# A nanobody against Endonuclease V

The target is Endonuclease V from an unclassified Pseudanabaena, and the binder is a nanobody (VHH).

Target sequence: MIFAVDVDYRSGKAVAAGIVFHDWEAHTPDSTFITQTDQVAEYQPGEFYKREMPIILLLLEKLPQLPKIIVIDGYVYLDRYQKAGLGYHLYNALNAQAAVIGVAKSRFKDIPTEAEVFRSDSHRPLYVTAIGIEESEARDLIKKMHGNHRLPTMLKAVDRLCRDSLLIPNPSL

Starting nanobody: QVQLVESGGGLVQAGGSLRLSCAASGFTLRPILAAWYRQAPGKEREWVAAINLLQGDTKYADSVKGRFTISRDNAKNTVYLQMNSLKPEDTAVYYCYVLSVDRYWGQGTQVTVSA

This is the structural model for those sequences.
């Protein structure tokens, strides 16, 4: 079981969406989940994980079991010295029971070139970091995911679901 | 090519009922979410109801709770909005929205509720 997540913010609220799939080449999710919270920590530079991790943990509680692999929008490691990112903190919060793959769209300072993954004919890489699974294996899995674009079909789907979740839980825009 | 075909709109007296349908076709990636929106003249488009097409969970705007019911028939790739106890304030163009990986909108169907 693979679980891809994304988080979005609006006026004092956080929304998280998740997609379950079992085949890395899947083009349709098996199930989807959405949650929101009014309890959002203030943004602190360098401590962004304190805003995202609590709602990701709430989202994981909706699952019948812990996924084998969690895919996040962001980093496990922030540099070549393995400075902890959101993915590292999530892995530790789950007592190392689930592997975490971070897929970022933008280069964070000092990310090694080995993290770069080029998909299809895109000239802009994704940046892939991982813990609980070999990073080279994680890069290969992200590269083979369904889709002929820079962003895999399943990761685009969870992003869209997250951004459009305003449609479901709350009429205030 | 994806097509959303809306039907069931029209003129009805207050207290009456209408059932809107949104028939979806041409999807290569299975739809995961459907919703209904509405837009009254001079107003912004507002969300009415949503359904998770994989699991069946539903949500409603406060203004329609208890009066409207969203449902699906996955075999027919069709989403419905049953509208009961209609009020003049429900007068609007109703739009079907479907998400797969991309977003799709119907053309809208007019619902007019006379006093």
């Amino acid at each position: 079981m693979i679980f891809a997540v994304d988080v979005d913010y609006r006026s004092g609220k956080a929304v998280a969406a998740g997609i379950v799939f079992h085949d890395w080449e899947a083009h349709t999710p098996d199930s989807t989940f959405i949650t929101q919270t009014d309890q959002v920590a203030e943004y602190q530079p360098g401590e962004f994980y304190k805003r995202e991790m609590p709602i990701i943990l709430l989202l994981l509680e909706k699952l019948p079991q812990l996924p084998k692999i969690i895919v996040i929008d962001g980093y496990v490691y922030l540099d070549r010295y393995q400075k902890a990112g959101l993915g590292y903190h999530l892995y530790n919060a789950l007592n190392a029971q689930a592997a975490v793959i971070g897929v970022a769209k933008s280069r964070f300072k000092d990310i090694p070139t080995e993290a770069e993954v080029f998909r299809s004919d895109s000239h802009r890489p994704l940046y892939v970091t991982a813990i609980g699974i070999e990073e080279s294996e994680a890069r290969d899995l992200i590269k083979k995911m369904h889709g002929n674009h820079r962003l895999p079909t399943m990761l685009k789907a969870v992003d869209r679901l997250c951004r459009d979740s305003l449609l479901i839980p709350n009429p205030s825009l | 090519q994806v097509q959303l075909v809306e039907s069931g709109g029209g003129l009805v007296q207050a207290g009456g009922s209408l059932r809107l349908s949104c028939a979806a076709s041409g999807f290569t990636l299975r739809p995961i979410l459907a919703a209904w929106y509405r837009q009254a003249p001079g107003k912004e488009r507002e969300w009415v109801a949503a359904i998770n097409l994989l699991q069946g969970d539903t949500k409603y705007a406060d203004s329609v709770k208890g009066r409207f019911t969203i449902s699906r028939d996955n075999a027919k790739n069709t989403v419905y909005l049953q509208m009961n106890s209609l009020k003049p304030e429900d007068t609007a163009v109703y739009y079907c929205y479907v998400l797969s990986v991309d977003r799709y909108w119907g053309q809208g169907t007019q619902v007019t509720v006379s006093a």

The site spans a target loop and strand, from His27 to Gln36, and a neighbouring helix carrying target Lys156, Arg160, Leu161 and Asp164. Initially, CDR1 meets the loop, CDR2 mainly the strand, and CDR3 the helix. Numbering is sequential along each chain, and residues are the nanobody's unless assigned to the target.

All structures and binding outcomes here come from computed models of the complex, not from measurements. Each mutant is compared with its parent, the best design up to that point.

## CDR1 and CDR3 at the loop and helix

The first mutant changes leucine 29 to isoleucine, arginine 30 to tyrosine and tyrosine 97 to asparagine. In the parent, Leu29 rests on target His27, Arg30 lies against target Thr28, and Tyr97 hydrogen-bonds to target Asp164. Together the substitutions are predicted to weaken binding greatly. No reliable pose emerges, although asparagine may be too short to preserve the hydrogen bond.

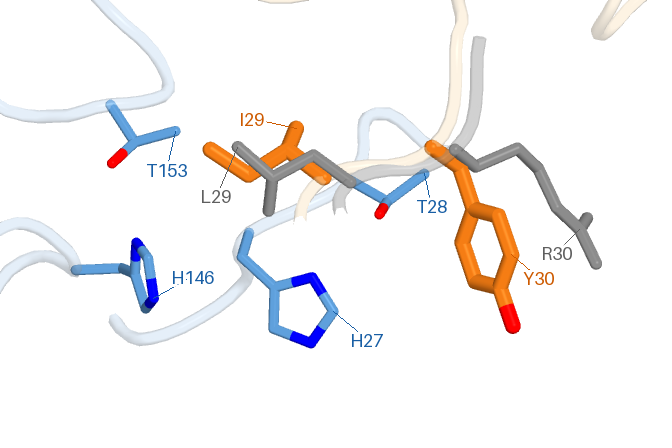
Leucine 29 to isoleucine and arginine 30 to tyrosine near target His27 and Thr28, with old side chains gray, new ones orange and target residues blue. The close-ups each come from a single predicted structure, whose polar contacts are dashed; the text follows the consensus of the predictions, so the two can differ.

Tyrosine 97 to phenylalanine, aspartate 102 to valine and arginine 103 to serine all alter CDR3. Besides Tyr97's hydrogen bond, the parent has salt bridges from Asp102 to target Lys156 and Arg160, and from Arg103 to target Asp164. This mutant comes out far behind in the prediction. Its placement is uncertain, but none of the new side chains can form a salt bridge, a plausible cost against a charged helix.

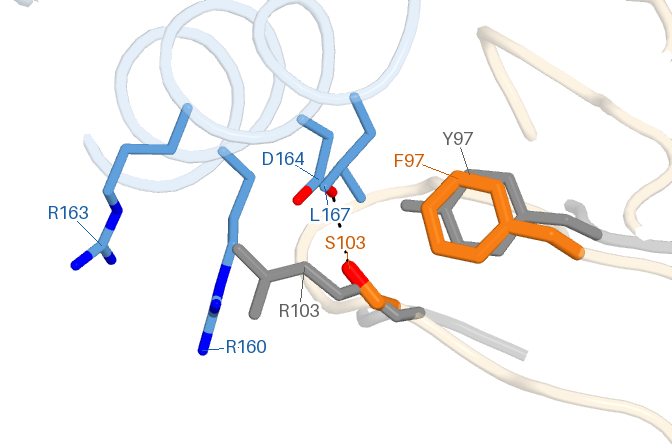
Arginine 103 to serine and tyrosine 97 to phenylalanine near target Arg160 and Asp164.

## CDR2 and the strand, with flanking contacts

Glutamine 55 to asparagine is paired with leucine 99 to tryptophan. Gln55 touches target Ser31 and hydrogen-bonds to the backbone of target Thr32, while Leu99 sits against target Arg160 and Leu161. The pair is predicted to be severely damaging. Without a dependable structure, shorter reach at 55 and crowding at 99 remain only possibilities.

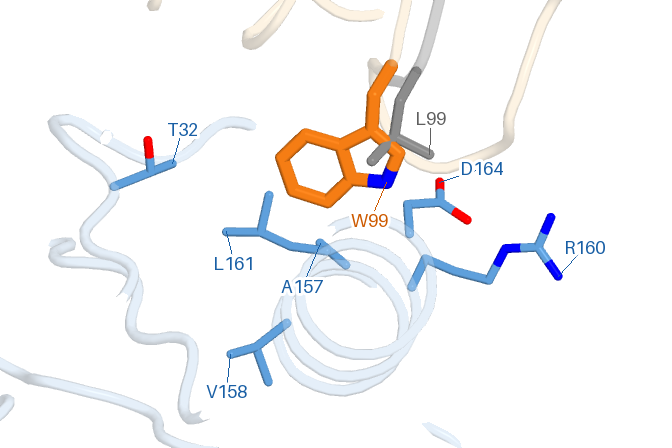
Leucine 99 to tryptophan beside target Arg160 and Leu161.

The next mutant takes arginine 30 to aspartate, leucine 54 to alanine and tyrosine 97 to asparagine. Leu54 covers target Pro29 and Ser31, and the other two meet target Thr28 and Asp164. The prediction is a strongly destabilized complex with no settled pose. Alanine's smaller nonpolar surface may contribute.

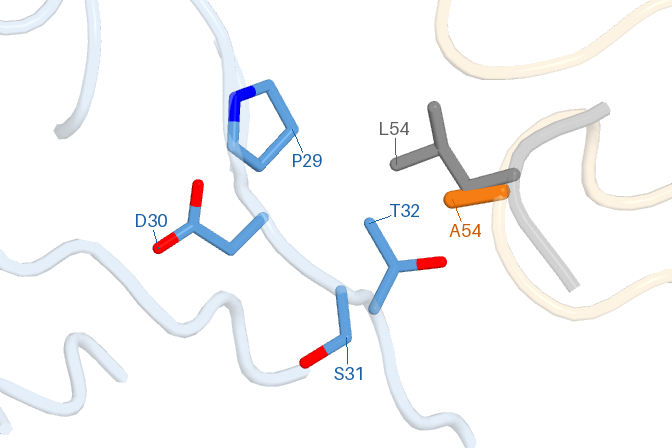
Leucine 54 to alanine over target Pro29 and Ser31.

Arginine 30 to tyrosine, glutamine 55 to glutamate and tyrosine 97 to phenylalanine affect the contacts with target Thr28, Ser31, Thr32 and Asp164. Predicted binding is much weaker, and the new contacts are unresolved. Phenylalanine lacks the hydroxyl and glutamate the amide, so two hydrogen-bond donors may be missed.

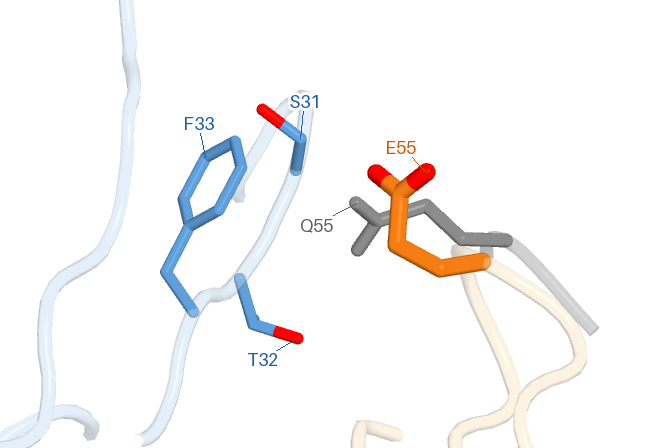
Glutamine 55 to glutamate beside target Ser31 and Thr32.

Asparagine 52 to glutamine comes with valine 101 to tyrosine and arginine 103 to alanine. Asn52 hydrogen-bonds to target Thr32, Val101 touches target Lys156, and Arg103 lies along target Arg160 and Asp164. The prediction puts this mutant far behind, without a trustworthy pose. Removing Arg103's salt bridge is one possible cause.

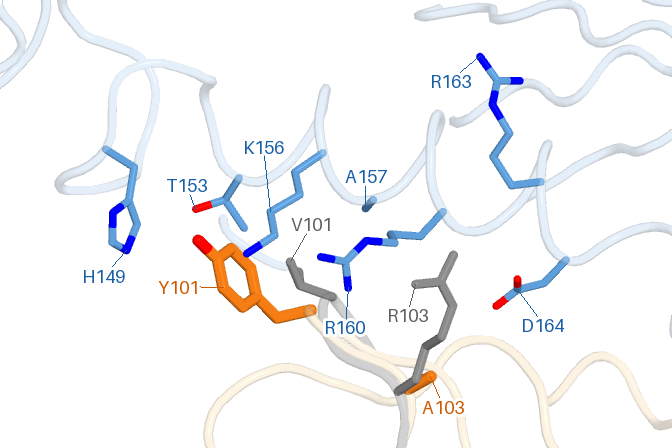
Valine 101 to tyrosine and arginine 103 to alanine, overlaid on the parent's pose near target Lys156, Arg160 and Asp164.

Another mutant combines leucine 54 to tryptophan, tyrosine 97 to phenylalanine and aspartate 102 to leucine. The old residues pack against target Pro29 and Ser31 and bond to target Asp164, Lys156 and Arg160. The combination is predicted to be highly damaging. It cannot be placed convincingly, perhaps because nonpolar side chains leave the helix's charges unpartnered.

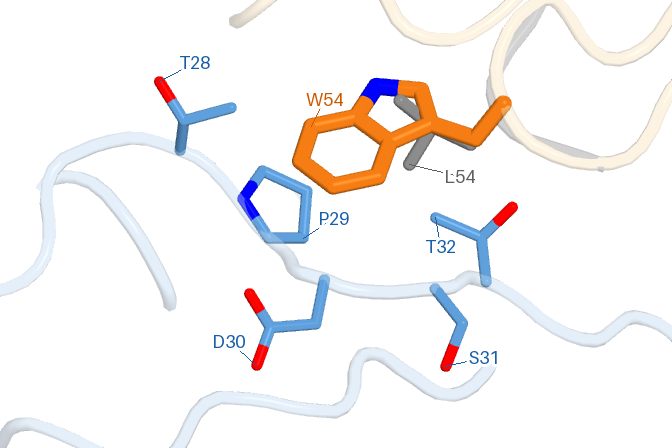
Leucine 54 to tryptophan, overlaid on the parent's pose near target Pro29 and Ser31.

Arginine 30 to asparagine, tyrosine 97 to tryptophan and valine 101 to serine replace partners of target Thr28, Asp164 and Lys156, respectively. They are predicted to weaken binding, though less drastically than the preceding sets. No reliable contacts are available to explain why, and the starting design remains the parent.

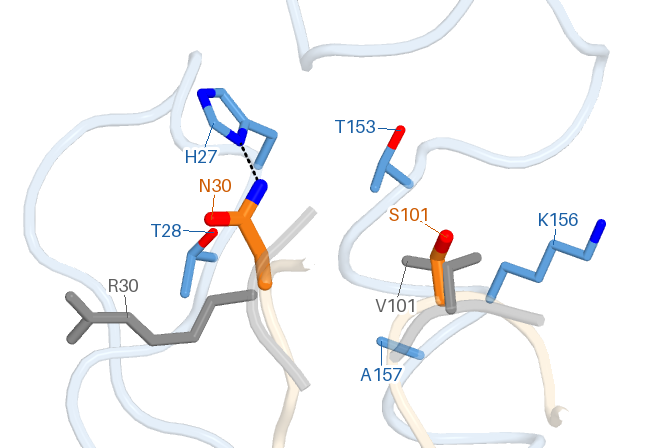
Valine 101 to serine and arginine 30 to asparagine near target Lys156 and Thr28.

## CDR1 and the edges of the site

Leucine 29 to tyrosine is tried with leucine 33 to histidine and lysine 59 to arginine. Leu29 contacts target His27, whereas Leu33 only grazes target Leu161 and Ile168, and Lys59 just brushes the latter. This mutant comes out ahead in the prediction and becomes the parent.

In a shifted pose, Tyr29 spans target His27 and His146, His33 packs against target Leu161, and Arg59 meets target Leu167. Val101 gains target Thr153, while framework Tyr37 and Trp47 leave target Leu167 and Ile168. Fuller packing by the CDRs may explain the gain, but no single substitution can be credited.

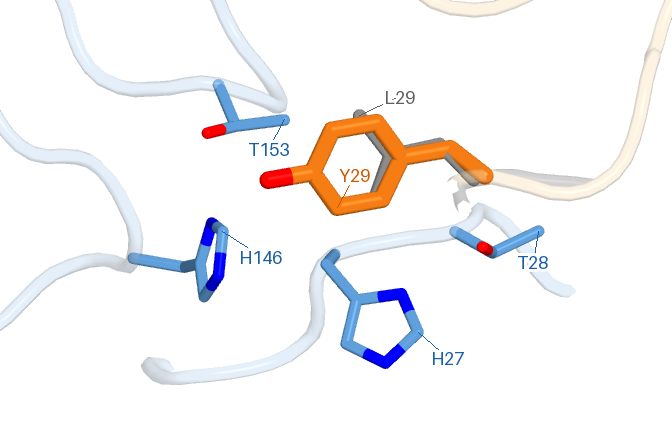
Leucine 29 to tyrosine beside target His27 and His146.

Tyrosine 29 to isoleucine and arginine 30 to lysine then change the residues touching target His27, His146 and Thr28. The pair is predicted to be advantageous, and both are carried forward. Lys30 keeps the contact with target Thr28, while Ile29 merely skims its neighbours, so the contacts do not explain the improvement.

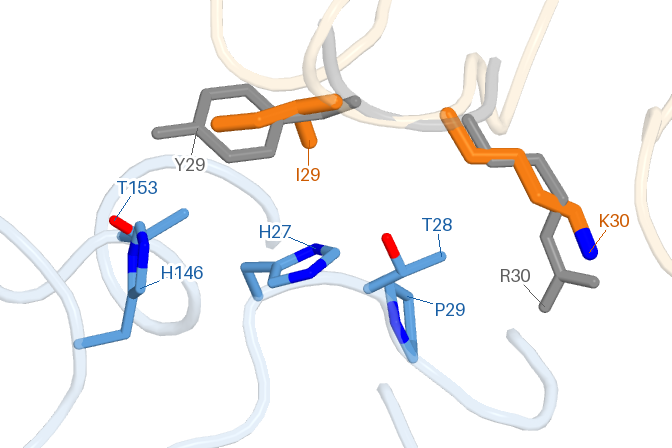
Tyrosine 29 to isoleucine and arginine 30 to lysine near target His27, Thr28 and His146.

Next come lysine 30 to arginine, isoleucine 32 to leucine and arginine 103 to lysine. Lys30 and Ile32 touch target Thr28 and Pro29, and Arg103 pairs with target Asp164, close to the like charges of target Arg160 and Arg163. The set is predicted to destabilize the complex greatly.

The pose shifts: both loop contacts survive, but Lys103 hardly reaches target Asp164, and Val101 leaves target Thr153. The lost salt bridge may outweigh new contacts from His33 to target Thr32 and Leu167, and from Tyr37 to the backbone of target Leu166. Keeping a charge does not guarantee keeping its pairing.

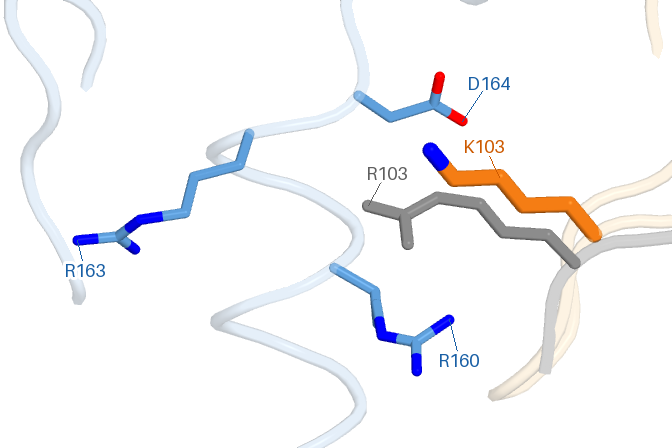
Arginine 103 to lysine among target Arg160, Arg163 and Asp164.

## Between the strand and the helix

Asparagine 52 to methionine, tyrosine 97 to serine and leucine 99 to isoleucine involve the hydrogen bonds to target Thr32 and Asp164 and the packing against target Arg160 and Leu161. Predicted binding weakens sharply. Met52 lies against target Thr32, Phe33, Ile34 and Leu161, Ile99 trades target Leu161 for Asp164, and Ser97 finds no steady partner. Val101 also loses its packing with target Thr153 and a backbone hydrogen bond to target Arg160. The added contacts apparently cannot replace the original ones.

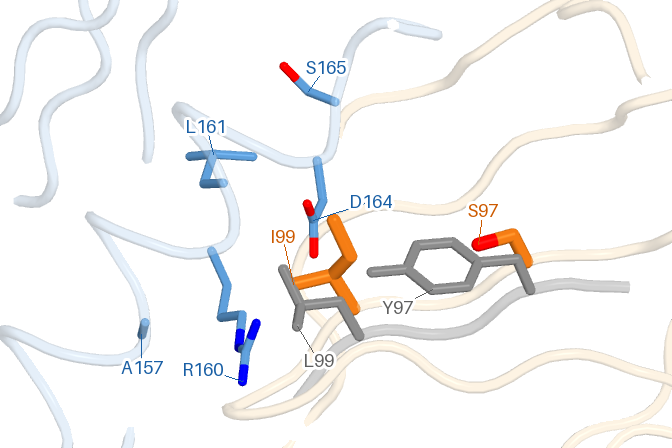
Leucine 99 to isoleucine and tyrosine 97 to serine near target Arg160, Leu161 and Asp164.

Isoleucine 29 to leucine joins asparagine 52 to threonine and serine 100 to lysine. Asn52 bonds to target Thr32, Ile29 sits loosely near target His27, and Ser100 grazes target Ala157. The mutant falls far behind in the prediction and has no dependable pose. Threonine might miss the strand, or lysine might be repelled by the helix's basic residues.

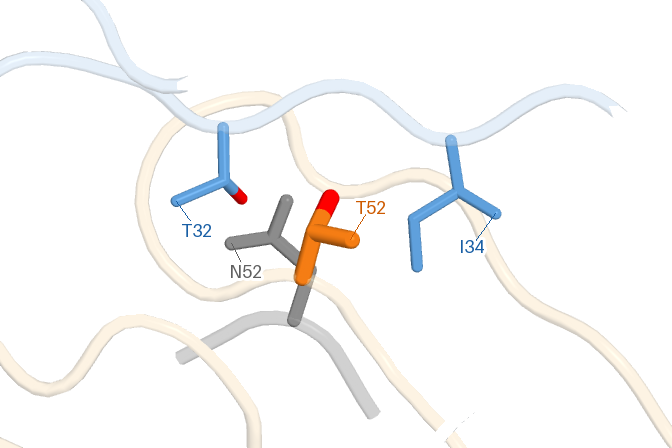
Asparagine 52 to threonine beside target Thr32 and Ile34.

The same parent receives isoleucine 29 to tyrosine, isoleucine 32 to phenylalanine and leucine 54 to isoleucine. Ile29 makes only glancing contacts, Ile32 touches target Pro29, and Leu54 covers target Pro29 and Ser31. These substitutions are predicted to strengthen binding, and all are kept.

Phe32 reaches from target Pro29 to Thr32, Ala157 and Leu161. Tyr29 rests on target His27 and hydrogen-bonds to target His146, and Ile54 adds target Asp30. Lys30, Val101 and Arg103 lose packing with target Thr28, Lys156 and Asp164, respectively. An aromatic ring bridging loop, strand and helix plausibly helps, though its effect is not isolated.

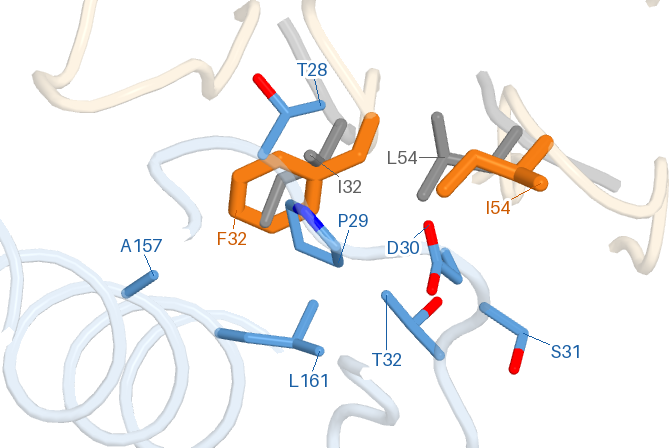
Leucine 54 to isoleucine and isoleucine 32 to phenylalanine among target Pro29, Asp30, Ala157 and Leu161.

## Polar contacts and packing across the CDRs

Tyrosine 29 to serine, arginine 59 to phenylalanine and tyrosine 97 to serine each replace a hydrogen-bonding residue. The tyrosines bond to target His146 and Asp164, and Arg59 now bonds to target Gln36 and the backbone of target Ser165. The mutant comes out behind in the prediction. It docks differently, with Phe59 on target Pro54, Leu57 and Leu58 and neither serine firmly engaged. Losing polar anchors may let the new ring settle on another hydrophobic patch.

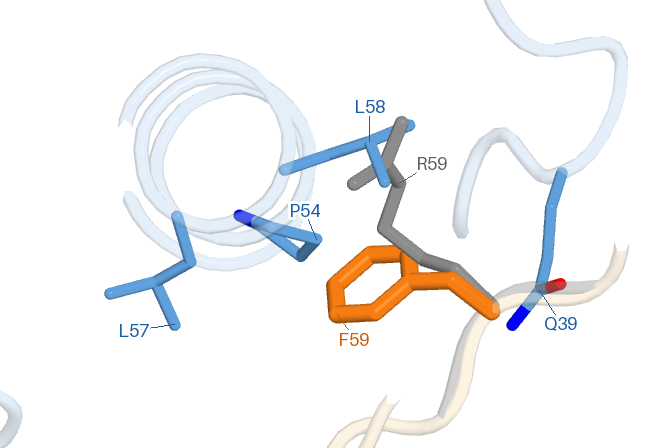
Arginine 59 to phenylalanine near target Pro54, Leu57 and Leu58, with the parent overlaid on the mutant's pose.

Isoleucine 54 to asparagine accompanies glutamine 55 to tyrosine and valine 101 to tyrosine. Ile54 and Gln55 line target Pro29 through Thr32, while Val101 meets target Thr153 and Arg160. The predicted damage is large, and no credible pose results. Lost nonpolar packing or the bulk of the tyrosines could be responsible.

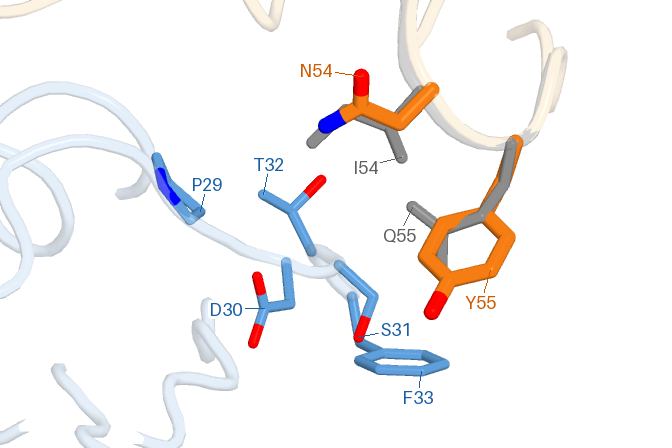
Isoleucine 54 to asparagine and glutamine 55 to tyrosine, overlaid on the parent's pose along target Pro29 through Phe33.

Phenylalanine 32 to isoleucine and valine 101 to isoleucine alter the ring spanning target Pro29, Thr32, Ala157 and Leu161, and the residue meeting target Thr153 and Arg160. The complex is predicted to be much less stable. Ile101 retains valine's contacts, but Ile32 reaches only target Pro29. This points to the missing ring, although a cost at 101 cannot be excluded.

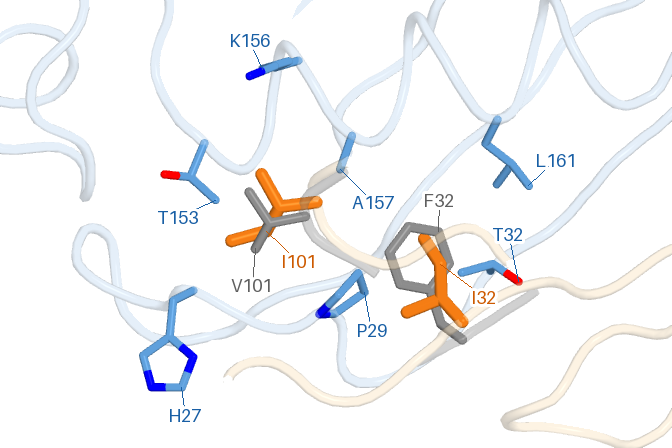
Valine 101 to isoleucine and phenylalanine 32 to isoleucine near target Pro29, Thr153 and Leu161.

## The whole interface

The best design carries leucine 29 to tyrosine, arginine 30 to lysine, isoleucine 32 to phenylalanine, leucine 33 to histidine, leucine 54 to isoleucine and lysine 59 to arginine. It comes out far ahead of the start in the prediction, with moderate confidence in its modelled interface.

Final nanobody: QVQLVESGGGLVQAGGSLRLSCAASGFTYKPFHAAWYRQAPGKEREWVAAINLIQGDTRYADSVKGRFTISRDNAKNTVYLQMNSLKPEDTAVYYCYVLSVDRYWGQGTQVTVSA

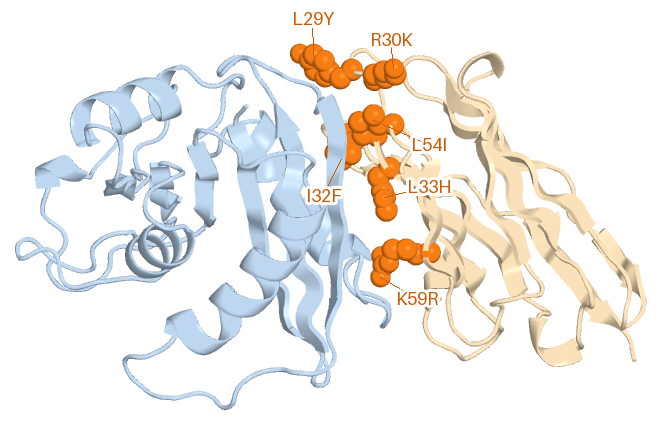
The final complex, with the target pale blue, the nanobody pale orange and side chains that differ from the start as orange spheres.

The predictions favor a well-packed centre: an aromatic ring at 32 between target Pro29 and Leu161, His33 and Leu99 against the helix, and branched aliphatic side chains at 54 and 101. Around it, they favor Asn52 and Gln55 hydrogen-bonding to target Thr32, Arg59 reaching target Gln36 and Ser165, Asp102 pairing with target Arg160, and Tyr97 and Arg103 engaging target Asp164. Position 29 looks more permissive, since both tyrosine and isoleucine appear in improved mutants.

Because substitutions always come in groups, these preferences are inferences. The predictions argue against stripping polar partners from the strand or charged helix, and against assuming that conservative swaps are safe: every mutant that changes Asn52, Gln55, Tyr97, Asp102 or Arg103 comes out behind.